The target is a catechol 2,3-dioxygenase-like lactoylglutathione lyase family enzyme from bacteria.

Target sequence: MTEPSNQTEPSNQTEPSSQTEAPGPAGLFPAAAPFRQVALVVRDLDAAVRHWAGVLGVGPWTAYTLAPPRLRDCVHRGERVDFSLRHALAWSGDVQFELVQPLTGPSIFAEHLERHGEGLQHLGTYVEDHPAAVRDHLERGFTPLQSARGFGAEGDGAFAYFAPPGGTGIVVELIAAPRVRVEPDFVYPKG

Starting minibinder sequence: MKIDYEKYKGKPREFFRFITRWLKDFSDRPAAGEASDEEFVEFYEVLDRAIKELLKLRREAIRAQ

This is the structural model for those sequences.
Amino acid sequence: MTEPSNQTEPSNQTEPSSQTEAPGPAGLFPAAAPFRQVALVVRDLDAAVRHWAGVLGVGPWTAYTLAPPRLRDCVHRGERVDFSLRHALAWSGDVQFELVQPLTGPSIFAEHLERHGEGLQHLGTYVEDHPAAVRDHLERGFTPLQSARGFGAEGDGAFAYFAPPGGTGIVVELIAAPRVRVEPDFVYPKG
Amino acid sequence: MKIDYEKYKGKPREFFRFITRWLKDFSDRPAAGEASDEEFVEFYEVLDRAIKELLKLRREAIRAQ
């Protein structure tokens, strides 16, 4: 098939759209960025950290508060509205565990606590080009649930939460990791 | 996909190590295109259940103290 400046004679040929079916639930994350984070919502972050470290042997945990004014452009279910949370992160091999405690404002974490109590709330992955990854998810019919940006020492952190098409109930997060994190609220256990 | 919860009764660290190993084994599959949509949904449901069992261990450990 020759292209353009020489007219190709179309004989009844409909241009095929380059159809690959949209990925199903297995395509929840960009192909180059498999999930690496398993996140729970909890009511008391300090108690949860002590439990996961002391009883389950998971740690060390590094904890942060995400809140305005550093946290910017907060959106919850399409509404610009401020929210805040605490969270703690720990690696167990190649999998990151996150514990999230919502603090103020509306959030999908507060909704989960009300509807289901504490537990698994989302899976997440880190992406290199966060705006492009978000755009691609929106184009694939993912519904934005919550987003914000501006955390990290240089304000380059961002997150966006999505519900995939098809009503699976799985929440996925695309994360831009800040290059340098701020001083944590704590590290537990201390080294 | 079944977890033998009776095997891990009273063994919270052993249970967590099993879950972590299982998570690692599965997390690489979606990137490589190995998991079907149905397998991913089943994985998530099993994980959710396992997390609920881990949280029960927390409650029991706190009461025992």

All structures and binding changes here came from a computational model judging predicted interfaces, not from measurements.

## Mutant 1: L23→T

The swap L23→T, in the binder's first helix, was predicted to be highly advantageous. Leucine had rested against the target's V38, V95 and F97, whereas the shorter threonine kept V95 and reached F35. Next door, binder K24 lost its salt bridge to target D94, so the contacts alone did not explain the gain. A compact side chain may have let the helix sit more comfortably. This mutant became the working design.

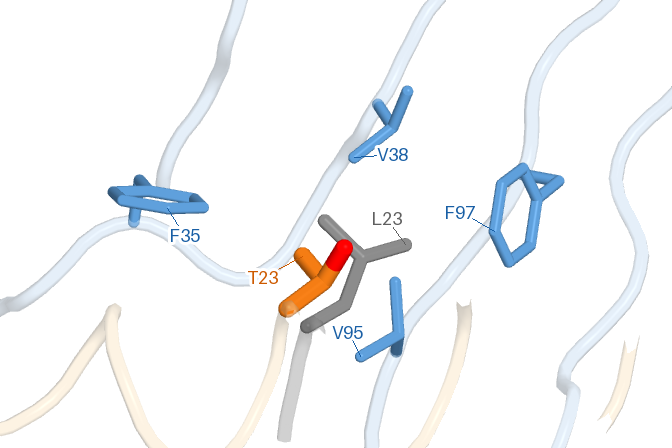
L23→T with the old side chain in gray, the new one in orange, and target residues F35, V38, V95 and F97 in blue. Only one of the repeated predictions is pictured each time, with dashes for its possible hydrogen bonds; the description keeps to bonds found in a majority of the models.

## Mutant 2: D48→S

In the second helix, D48→S was predicted to be tolerated, with no real gain. Aspartate had only grazed the target's L120, and serine settled against it. Removing a charge beside that leucine apparently mattered little, and the working design kept D48.

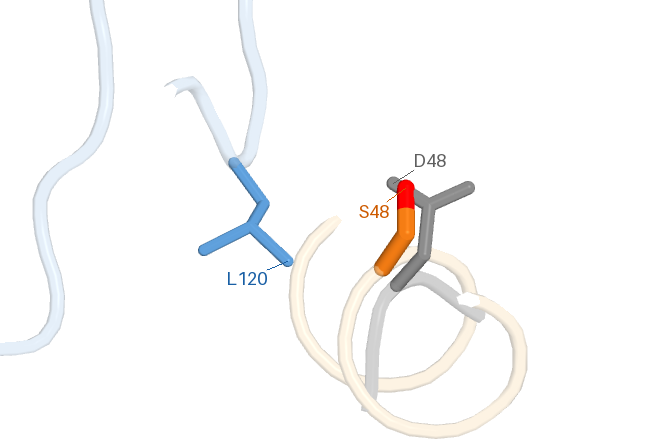
D48→S beside target L120.

## Mutant 3: D48→E

At the same position, D48→E was also predicted to be neutral. Glutamate retained the negative charge and, being longer, reached target L120. Closer contact with that leucine had now brought no benefit with or without a charge, so aspartate stayed.

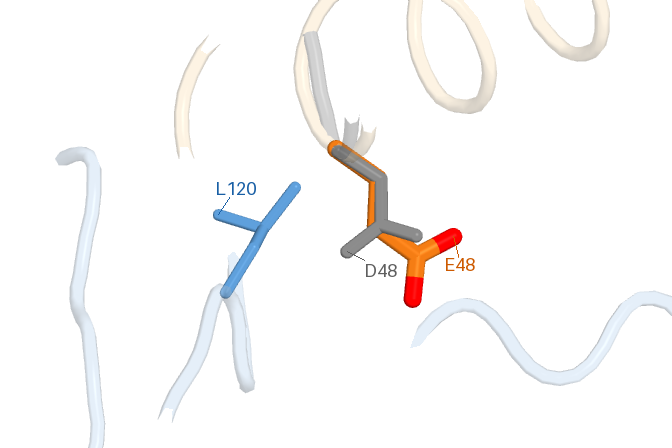
D48→E beside target L120.

## Mutant 4: R21→E

The model predicted that R21→E would be tolerated. Neither side chain made lasting contact with the target from this spot on the first helix, which probably explains why even a charge reversal made little difference. The swap was not kept.

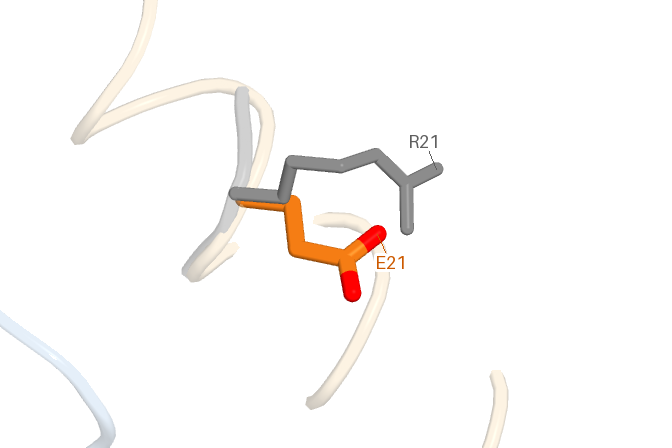
R21→E, with no target residue near enough to show.

## Mutant 5: L47→F

L47→F was predicted to be severely damaging. From the middle of the second helix, leucine had nestled against target V38 and L120. Phenylalanine touched both and added target F97, while binder F16 lost contact with target S92. The rigid ring may have been too bulky for this site, disturbing the fit elsewhere. The working design kept L47.

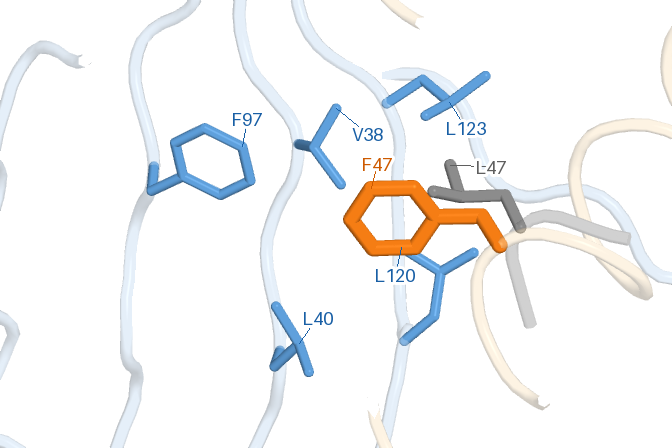
L47→F among target V38, L40, F97, L120 and L123.

## Mutant 6: D37→F + Y44→E

Together, D37→F + Y44→E were predicted to be tolerated. At binder position 37, phenylalanine stayed against target P25 but gave up aspartate's hydrogen bond to the backbone of target A26. Further along the second helix, tyrosine had covered the target's L120, L123 and I170; glutamate instead lay against G169 and I170 and hydrogen-bonded to the I170 backbone. Gains and losses may have balanced, and neither swap was carried forward.

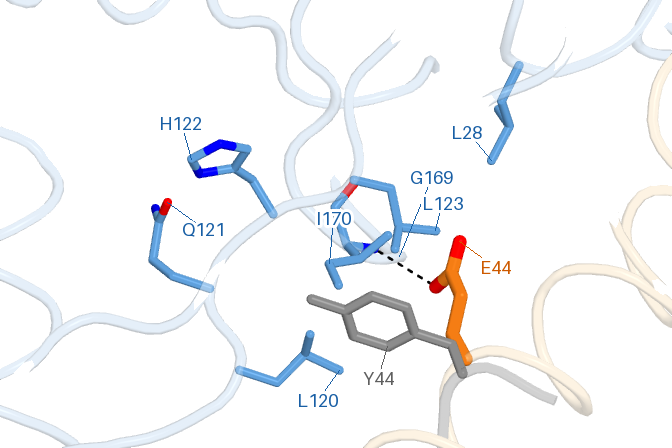
Y44→E with nearby target residues, including L120, L123, G169 and I170.

## Mutant 7: T23→G

The prediction for T23→G was strongly damaging. Threonine had leaned on target F35 and V95, but glycine only brushed F35. Glycine has no side chain to bury and tends to loosen helices, and either could account for the loss. Taken with the leucine result, this suggested that the site suited a small side chain with some bulk. T23 remained.

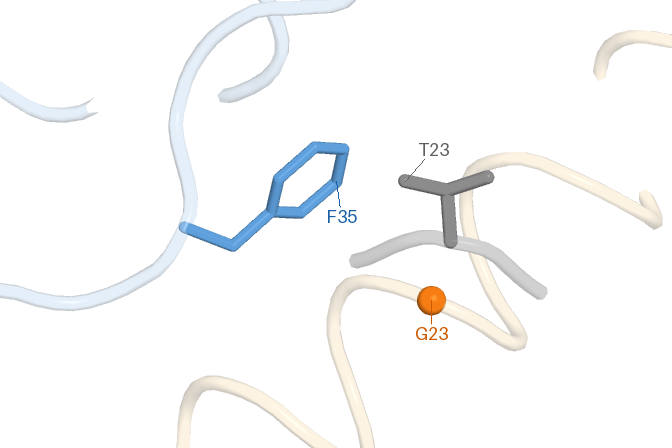
T23→G near target F35, with the old binder overlaid on the new pose.

## Mutant 8: F40→M

F40→M, early in the second helix, was predicted to be tolerated. The ring had spanned the target's P25, A26, L28, F35 and L123, of which methionine held on to just P25 and L28. A flexible hydrophobic chain seemed an adequate substitute despite the smaller footprint, but it offered no advantage and was left out.

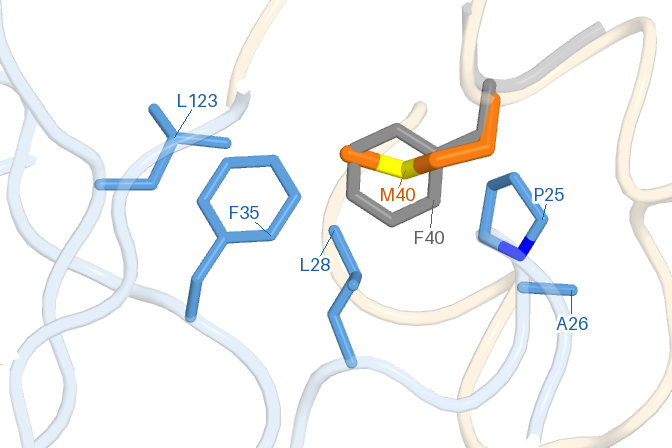
F40→M among target P25, A26, L28, F35 and L123.

## Mutant 9: L47→V

The model found L47→V heavily damaging. Valine still met target L120 but no longer reached V38, and binder T20 and S27 lost their hydrogen bonds to target S92 and R36, respectively. With both a larger and a smaller hydrophobic residue faring badly, this position appeared to depend on leucine's size and shape. Leucine stayed.

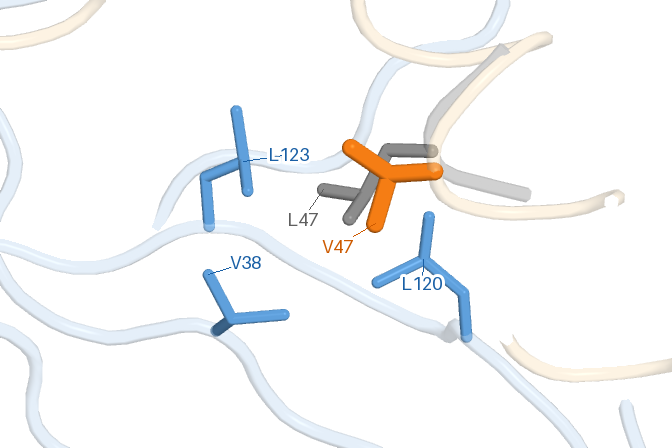
L47→V with target V38, L120 and L123.

## Mutant 10: L54→V

L54→V was predicted to make essentially no difference. Late in the second helix, leucine had touched target L56 while its backbone hydrogen-bonded to target H51. Valine lost that bond but contacted both W52 and L56 on the target. The shortening that hurt at position 47 was tolerated here, though it was not adopted.

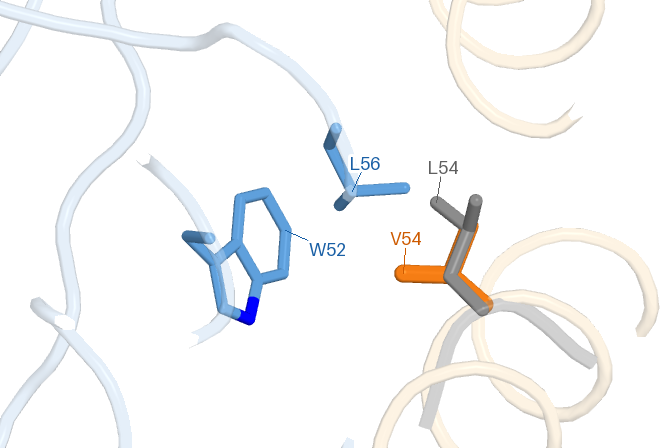
L54→V against target W52 and L56.

## Mutant 11: V41→W

V41→W was predicted to be tolerated, without benefit. Valine had touched target P25, while the much larger tryptophan spread across target L28, P164, T168 and I170. There seemed to be room for bulk on this part of the second helix, but broader contact did not make a better design, and V41 was retained.

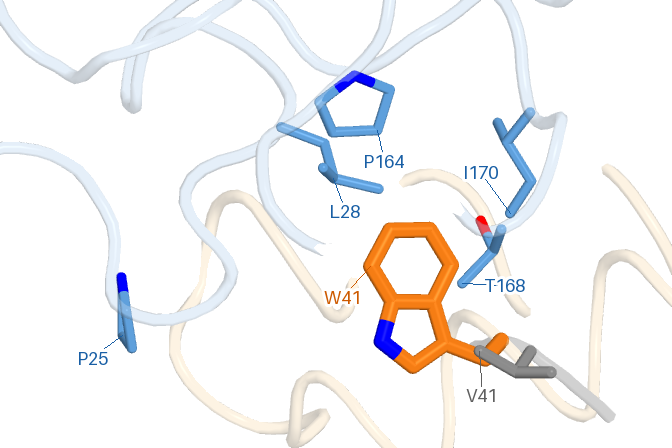
V41→W with target P25, L28, P164, T168 and I170.

## Mutant 12: S27→I

In the first helix, S27→I came out neutral in the prediction. Serine had touched target F35 and hydrogen-bonded to R36. Isoleucine, lacking a hydroxyl, lay against target P34 and F35. Meanwhile, binder D28 lost its salt bridge to target R36, and binder K24 regained one with target D94. The trades appeared to cancel, and the working design was unchanged.

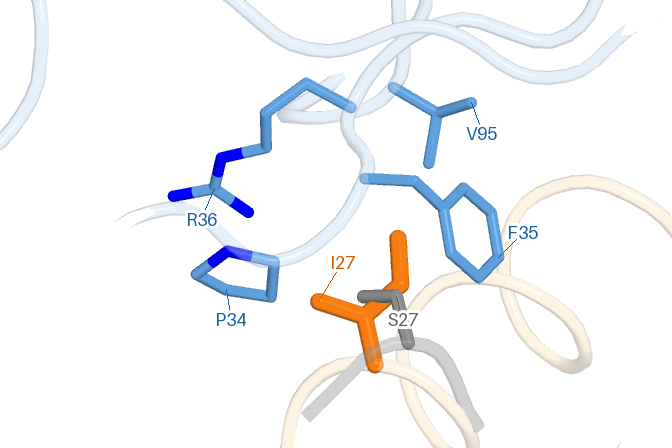
S27→I near target P34, F35, R36 and V95.

## Mutant 13: R58→M

R58→M was predicted to be advantageous. Near the end of the second helix, arginine had contacted only H51 on the target. Methionine kept that contact and added W52, V55 and L56 along the same target helix. An uncharged, flexible side chain plausibly suited this largely hydrophobic patch better than arginine did. M58 joined T23 in the working design.

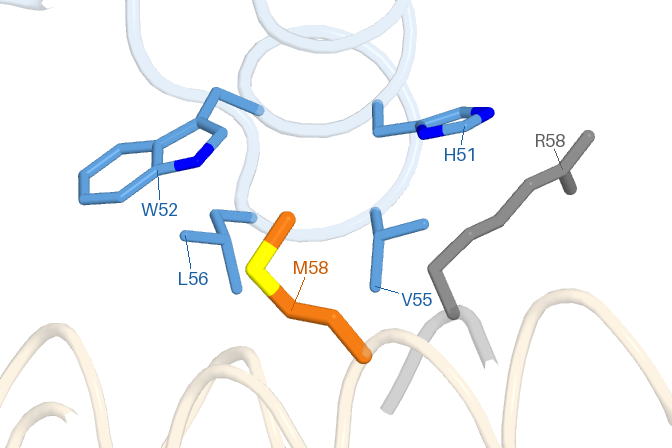
R58→M against target H51, W52, V55 and L56.

## Mutant 14: P12→W + F40→G

The pair P12→W + F40→G was predicted to be damaging. At the start of the first helix, tryptophan kept proline's contact with target V55, hydrogen-bonded to its backbone and reached L56. Binder F40 had been pressed against target L28, F29, F35 and L123, whereas glycine merely skimmed the surface. Lost hydrophobic bulk was a likely cause, consistent with methionine being tolerated earlier, but the swaps were not tested separately. Both were dropped.

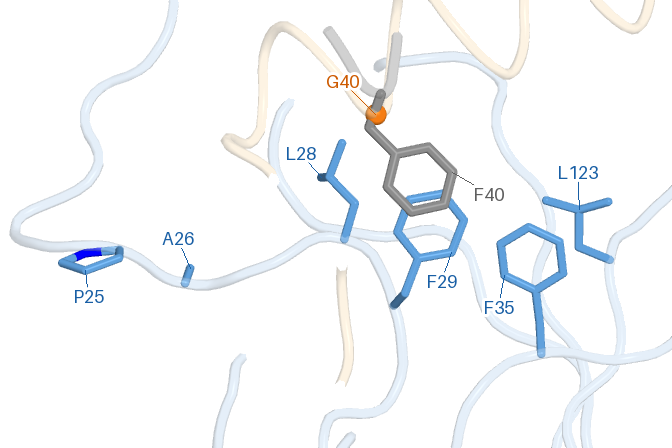
F40→G with nearby target residues, including L28, F29, F35 and L123.

## Mutant 15: F16→W + V41→E

F16→W + V41→E was likewise predicted to be damaging. Binder F16 had sat among the target's W52, L56, V58, S92 and F97, and tryptophan retained all but S92. At position 41, glutamate touched target T168, as valine had in the working design. The larger ring may have crowded its pocket, or the new charge may have suited its surroundings poorly; the contacts did not settle which. Neither swap was kept.

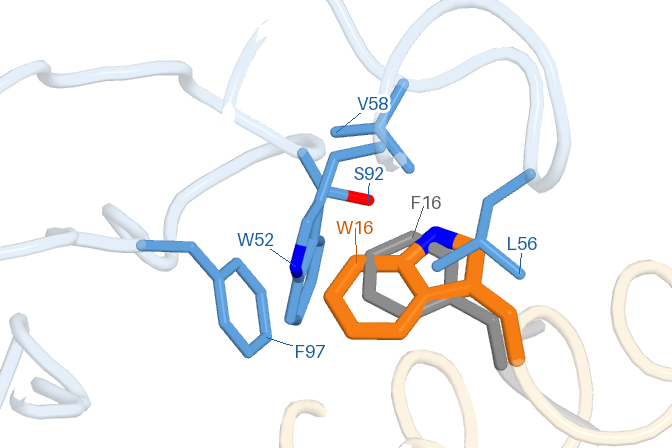
F16→W among target W52, L56, V58, S92 and F97.

## Mutant 16: T20→N + P30→F

In combination, T20→N + P30→F were predicted to be advantageous. Threonine had rested on target S92 and V95, while asparagine's amide hydrogen-bonded to both the side chain and backbone of S92. At the end of the first helix, proline had made no consistent contact, but phenylalanine met F29 and A31 in a target loop. The salt bridge from binder K24 to target D94 also returned. Either swap, or both, could have supplied the gain, and both entered the working design.

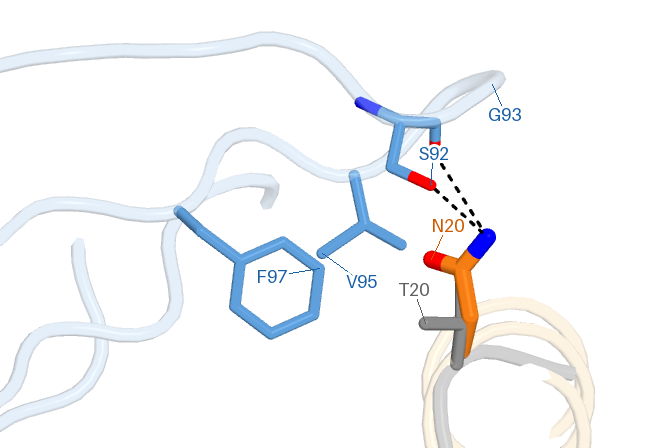
T20→N beside target S92, G93, V95 and F97.

## Mutant 17: F30→I

F30→I was predicted to be tolerated. Where the ring had met target F29 and A31, isoleucine contacted P34 and F35 further along the loop. The position apparently did not need an aromatic residue, though this left open which of the previous swaps had helped. F30 stayed.

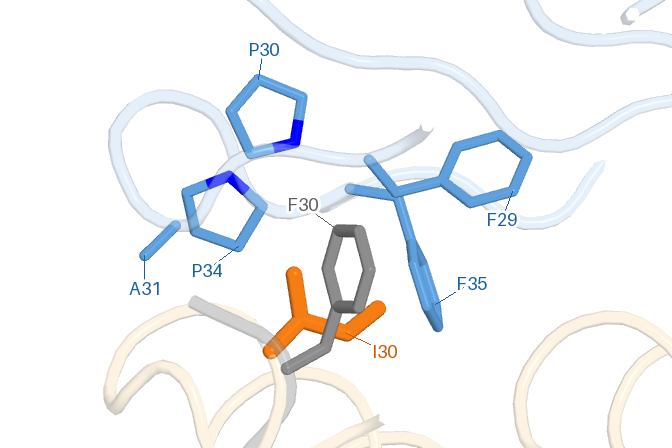
F30→I along target F29, P30, A31, P34 and F35.

## Mutant 18: R13→K

The model predicted R13→K to be neutral. Early in the first helix, arginine had hydrogen-bonded to the backbone of target G54 and V55 and leaned on L56. Lysine preserved the positive charge and the L56 contact without those bonds, suggesting that they added little. The working design kept R13.

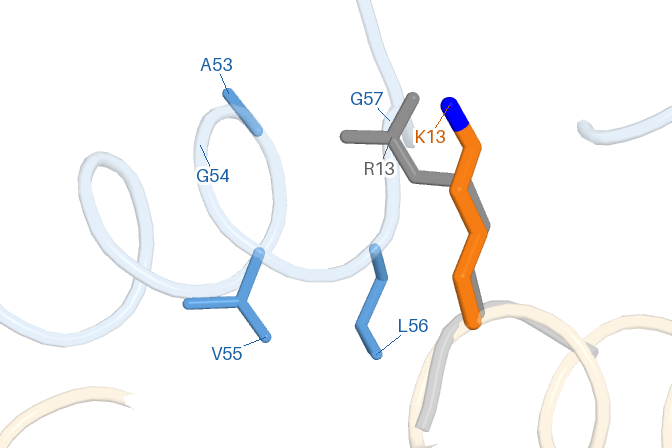
R13→K beside target A53, G54, V55, L56 and G57.

## What this target wants

The best design in the series carried T20→N + L23→T + P30→F + R58→M. It was predicted to be far better than the starting binder, and its interface was modelled with confidence.

Final sequence: MKIDYEKYKGKPREFFRFINRWTKDFSDRFAAGEASDEEFVEFYEVLDRAIKELLKLMREAIRAQ

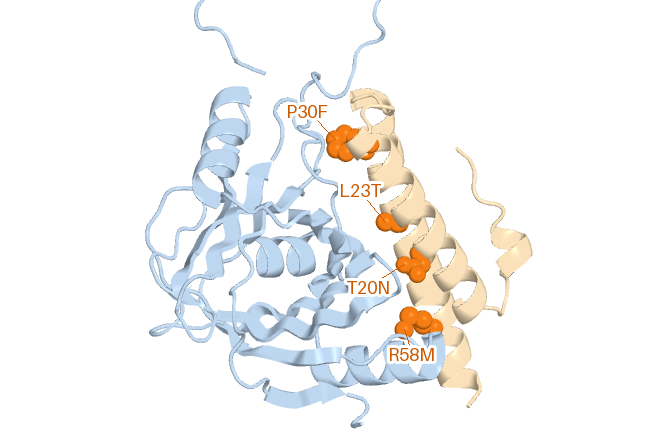
The final complex, with the target in pale blue, the binder in pale orange and side chains that differ from the start as orange spheres.

The predictions favored a pair of helices presenting closely fitted hydrophobic side chains. The clearest preferences were for leucine at binder position 47, against target V38 and L120, and a compact threonine at 23, against target V95. Methionine at 58 suited the target's helical patch of H51, W52, V55 and L56. Phenylalanine at 16 and a sizeable hydrophobic residue at 40 also appeared to carry the interface, although the evidence for their importance came from paired swaps.

Around that core, the model favored asparagine at binder position 20, bonding to target S92, together with a hydrophobic residue at 30 against the target's loop. Binder positions 13, 21, 27, 48 and 54 accepted the alternatives tried without improving.

The predictions argued against phenylalanine or valine at 47, leucine or glycine at 23 and, less certainly, glycine at 40 or tryptophan at 16 paired with glutamate at 41. Extra contacts alone were a poor guide: the model tended to favor side chains whose size and chemistry matched the site.